# A minibinder against a PatA-like N-terminal domain

The target is a PatA-like N-terminal domain-containing protein from unclassified Caldisericota; the sequence shown may be one domain of it.

Target sequence: MSLTGNLNDFSLEEVIQTILTSKKSGKLEILGKMGIYGIFFENGKIIHAFGPFTTGEEAIKDVFLEDVGDFVFKQNLVLPPQTIKKESIDILMEGINIRNELLNISKMLMKDSKIQTANGFSETIEISGKEWEILKFLMKGKTVKEIIEKQNLTFTGFSRIIKNLYEKRLITL

Starting binder: DDRIYRLFPQSADEYGFDPDSPLARILGHRRFFLRLEPVGGFDEEEGEEEQREARELFREAAQRAAEEADDDDDD

All structures and binding outcomes here are computed predictions, not laboratory measurements.

## The two helices and the intervening loop

The first mutant is G28A, at a position in the binder's first helix that makes no steady contact with the target. Predicted affinity is higher, and this becomes the working design. Alanine makes no steady contact either, so the interface does not explain the gain; it may simply stabilize the helix better than glycine.

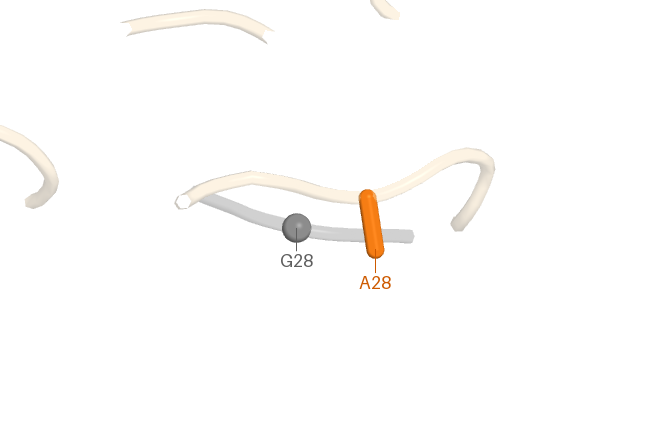
Close-up of G28A, with no target residue near enough to draw; close-ups show the old side chain in gray, the new one in orange and target residues in blue. The close-ups each come from a single predicted structure, whose polar contacts are dashed; the text goes by what most predictions agree on, which may be fewer bonds.

L57E replaces a leucine of the binder's second helix that rests against target K136, M139 and K140. The mutant is far inferior by the score, and the model cannot place it with confidence. Although glutamate could in principle pair with the lysines, this site probably needs a nonpolar group against the methionine and the lysines' hydrocarbon stems.

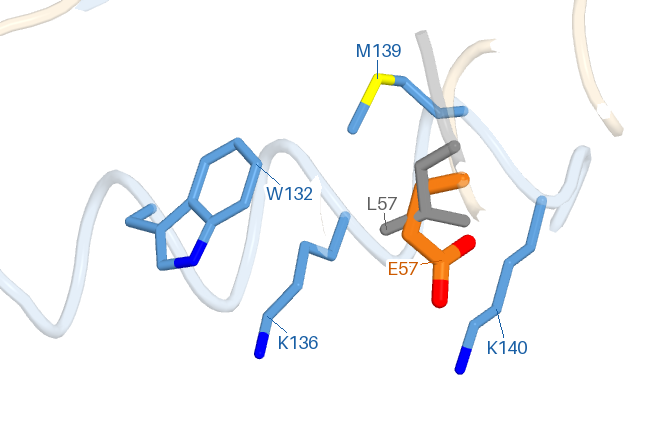
L57E beside target W132, K136, M139 and K140.

R31G removes a loop arginine that only grazes target N119 and G120. By the model, the mutant is much more likely to bind, and the change is kept. Glycine itself only brushes target A118, N119 and M139, but its neighbors engage: binder H29 forms a backbone hydrogen bond with N119, while R30 lies against target Q116 and hydrogen-bonds through the backbone to T117. Some contacts elsewhere lapse, including the salt bridge from binder E53 to target K136. Glycine's small size or conformational freedom probably lets this segment settle against the target loop.

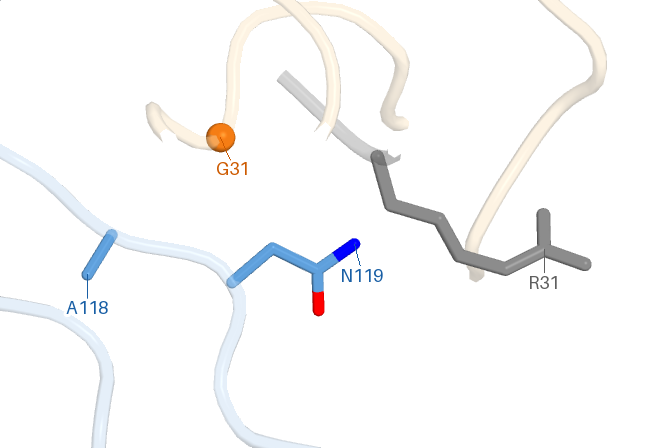
R31G near target A118 and N119, with the old binder overlaid on the new pose.

## The paired strand and the surfaces on either side

L7F/A28T combines two changes. L7, in the binder's first strand, pairs its backbone with target I125 and nestles against I125, I127 and L170; binder A28 lightly touches target N119. Predicted affinity is much lower. F7 keeps the backbone bond but trades L170 for target W132, while T28 still only skims N119. The ring may fit the pocket poorly, or threonine may weaken the helix; the pair cannot separate these causes.

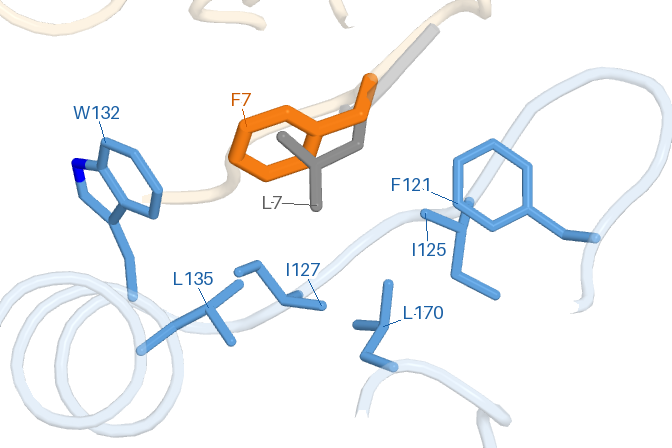
L7F among target F121, I125, I127, W132, L135 and L170.

F58L alters a second-helix residue that contacts target W132 and M139. This mutant is inferior by the score. Leucine reaches both residues, but binder L57 loses its contact with W132. An aromatic ring probably fills the space between tryptophan and methionine better and supports the packing next door.

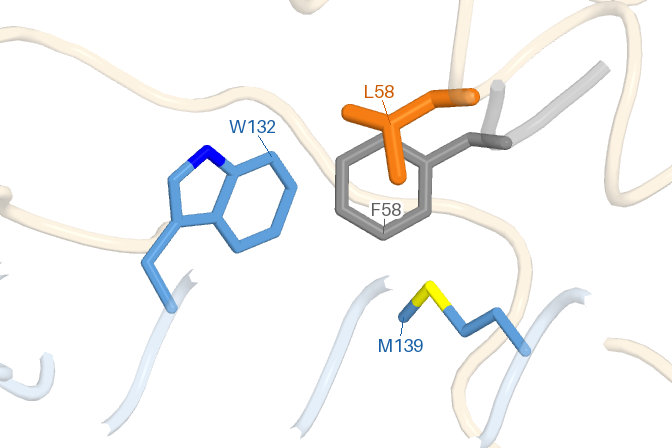
F58L with target W132 and M139.

H29R changes the first-helix residue whose backbone bonds to that of target N119. Predicted affinity is essentially unchanged, so the working design retains histidine. Arginine makes the same bond, as expected for an interaction that does not use the side chain.

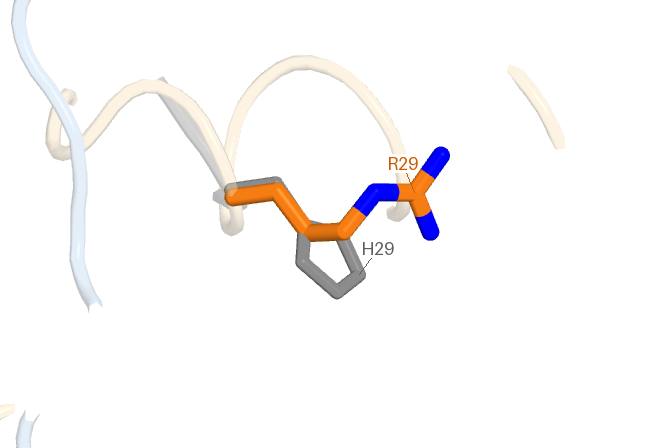
H29R, with no target residue close enough to show.

L7Q returns to the strand leucine lying against target I125, I127 and L170. The model finds this mutant far less likely to bind and gives it no reliable binding position. Glutamine is similar in size, but its amide would probably lack hydrogen-bond partners in such a hydrophobic pocket.

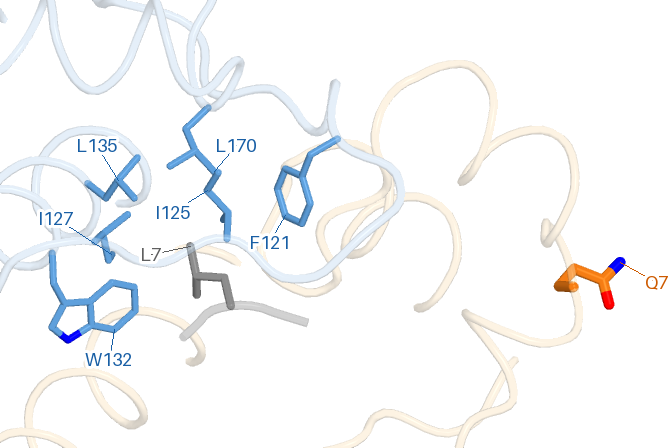
L7Q overlaid on the earlier design's pose, among target F121, I125, I127, W132, L135 and L170.

H29E puts an acid at the position whose main chain bonds to target N119. The mutant is about equal by the score and is not adopted. The bond again survives. With histidine, arginine and glutamate performing alike, side-chain charge appears to matter little here.

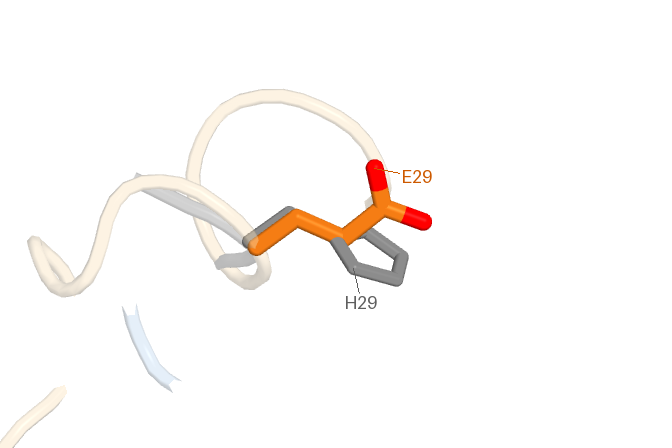
H29E, with no target residue within drawing range.

## Around target W132, M139 and the N119 loop

A54V/R64K makes two changes in the binder's second helix, where A54 sits against target W132 and R64 hydrogen-bonds to the backbone of target M139. Predicted affinity is sharply lower. V54 still touches W132, but binder Y5, L57 and F58 all lose that contact, while L7 gains it. K64 bonds instead to the backbone of target K140 and comes near the like charge of target K114. Crowding by valine and repulsion of lysine are both plausible, and neither is isolated.

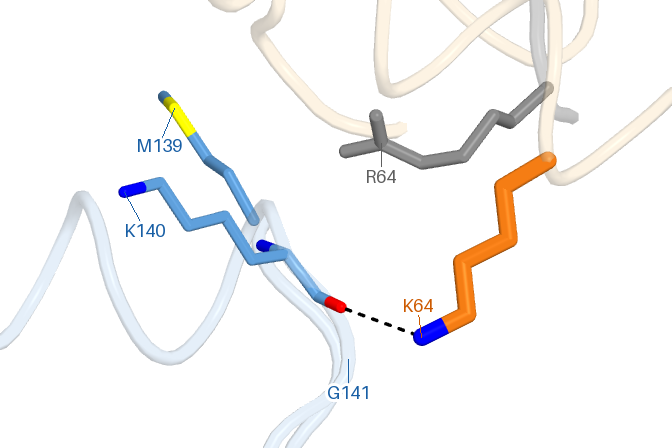
R64K beside target M139, K140 and G141.

L36M changes a leucine in the binder's second strand that also leans on target W132. The mutant is about as likely to bind, by the model, and leucine stays. Methionine preserves the contact, suggesting that either nonpolar side chain can serve.

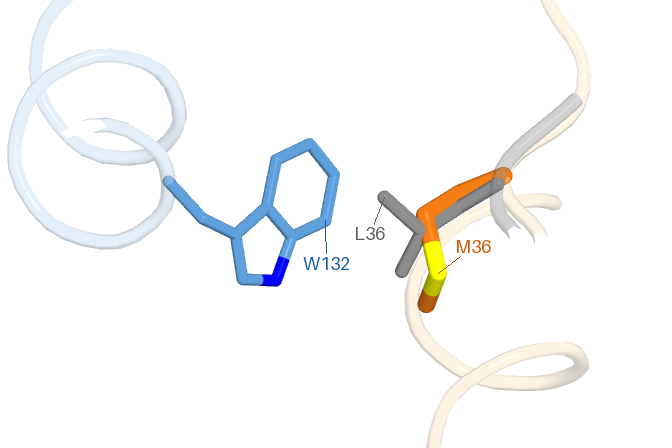
L36M next to target W132.

G31Y places an aromatic residue where the binder's glycine brushes target A118, N119 and M139. By the score, it is markedly inferior. Y31 makes a backbone hydrogen bond to N119, but binder H29 loses its own bond there, and R30 leaves target Q116. Since tyrosine and arginine both fare much worse than glycine, a large side chain here seems to hinder the fit of the preceding residues.

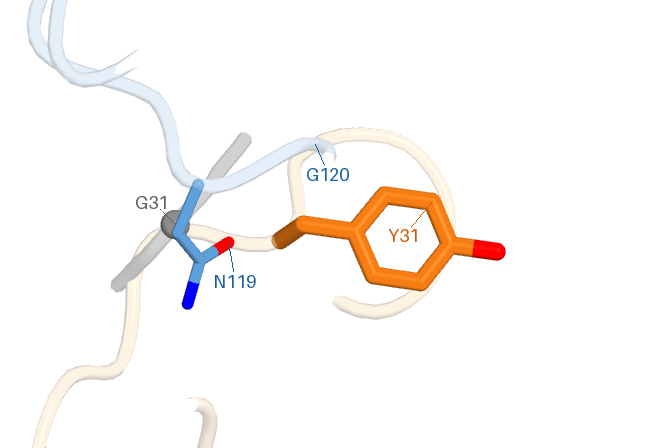
G31Y near target N119 and G120, with the old binder superimposed on the new pose.

R30Y replaces the binder arginine that lies along target Q116 and makes a backbone hydrogen bond to T117. Predicted affinity is far lower, and no trustworthy binding arrangement emerges. A rigid ring may be unable to follow this surface as the long, flexible arginine does, though the uncertain structure leaves the cause open.

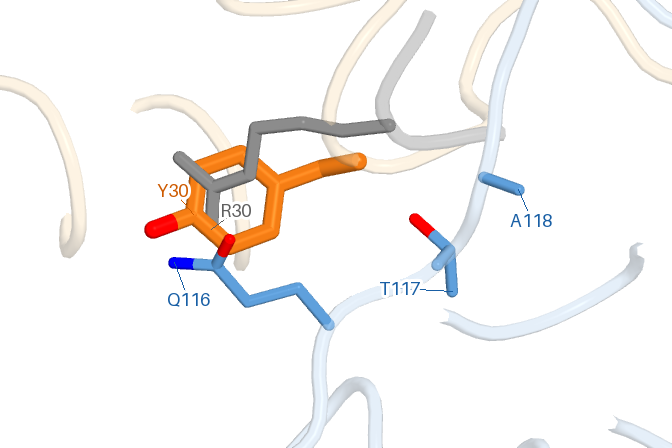
R30Y with target Q116, T117 and A118.

L36M/F58T alters two binder residues that touch target W132, with F58 also covering M139. This mutant is much less likely to bind, according to the model. M36 holds its contact, but T58 loses W132 and scarcely reaches M139, and binder L57 also parts from W132. Because L36M alone makes little difference, F58T is the likely cause. Together with F58L, it suggests that this site needs a large nonpolar side chain.

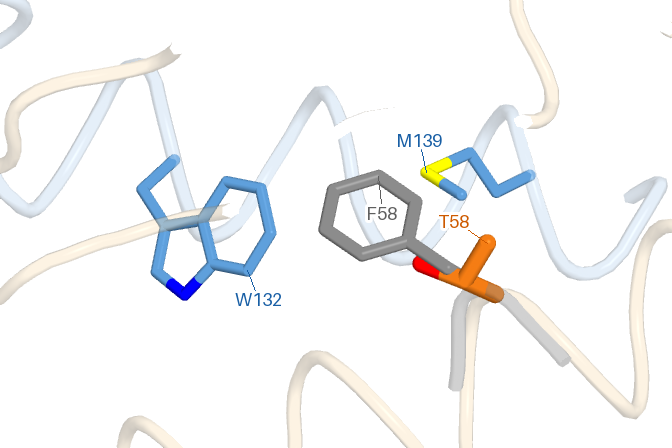
F58T beside target W132 and M139.

## The rim of the interface

In F8I/E50D, the binder gives up a first-strand phenylalanine resting on target T124 and a second-helix glutamate that grazes target W132. The mutant is superior by the score, and both changes enter the working design. I8 touches T124 only lightly, and D50 has no steady contact. Elsewhere, binder L7 gains W132, E53 recovers its salt bridge with target K136, and R6 exchanges its packing and salt bridge with target E126 for packing on T124. The benefit may come from a small resettling of the interface, and cannot be assigned to either change alone.

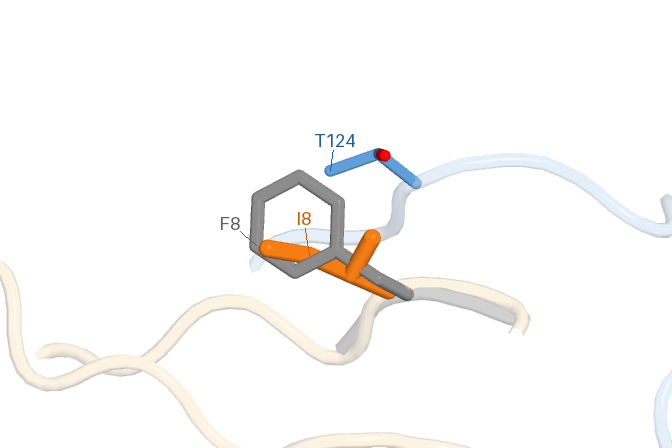
F8I next to target T124.

R64V removes the binder arginine that hydrogen-bonds to the backbone of target M139. Predicted affinity stays about level, and the change is not kept. Valine has no steady target contact, so the bond appears dispensable. Its loss alone is therefore unlikely to explain the result for A54V/R64K.

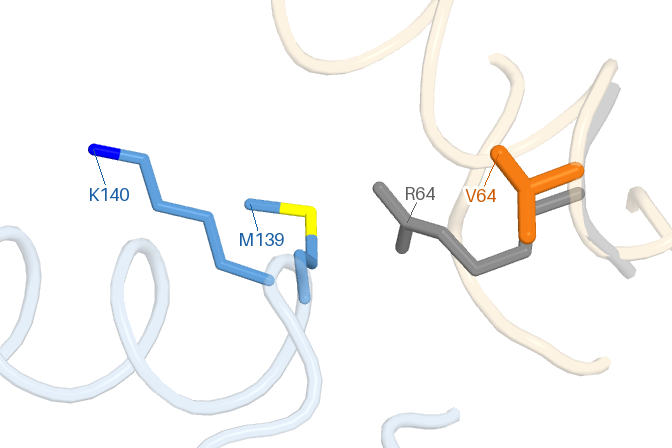
R64V near target M139 and K140.

## The assembled interface

The best design carries F8I/G28A/R31G/E50D. It is far superior to the starting binder by the score, and its interface is predicted with confidence.

Final binder: DDRIYRLIPQSADEYGFDPDSPLARILAHRGFFLRLEPVGGFDEEEGEEDQREARELFREAAQRAAEEADDDDDD

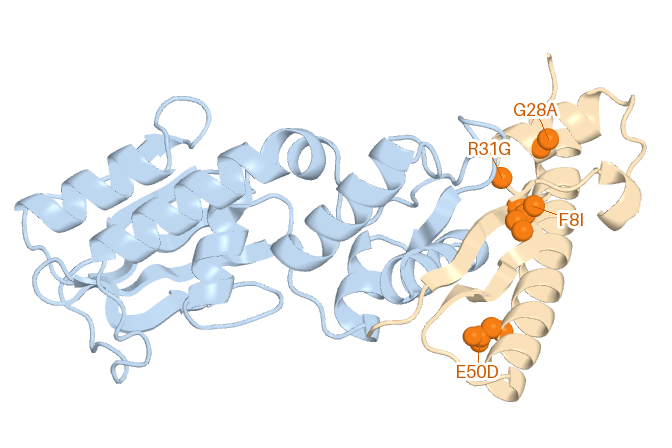
The final complex, with the target in pale blue, the binder in pale orange and side chains that differ from the start as orange spheres.

The predictions favor a binder that pairs its backbone, at positions 3, 5 and 7, with target G129, I127 and I125. Leucine at binder position 7 suits the hydrophobic pocket of target I127, W132 and L170, where polar glutamine is disfavored.

Target W132 and M139 call for a closely fitted nonpolar surface, supplied by binder Y5, L36, A54, L57, F58 and A61, with E53 pairing with target K136 alongside. The model favors leucine over an acid at 57 and phenylalanine over smaller residues at 58, and accepts leucine or methionine at 36. Valine at 54 and phenylalanine at 7 appear only in unfavorable double mutants, so they merit caution without being individually ruled out.

At the target loop from Q116 to N119, the predictions favor backbone hydrogen bonds, with arginine at binder position 30, glycine at 31 and, just before them, alanine at 28. Tyrosine at 30 and bulky side chains at 31 are best avoided, while positions 29 and 64 appear to leave room for variation.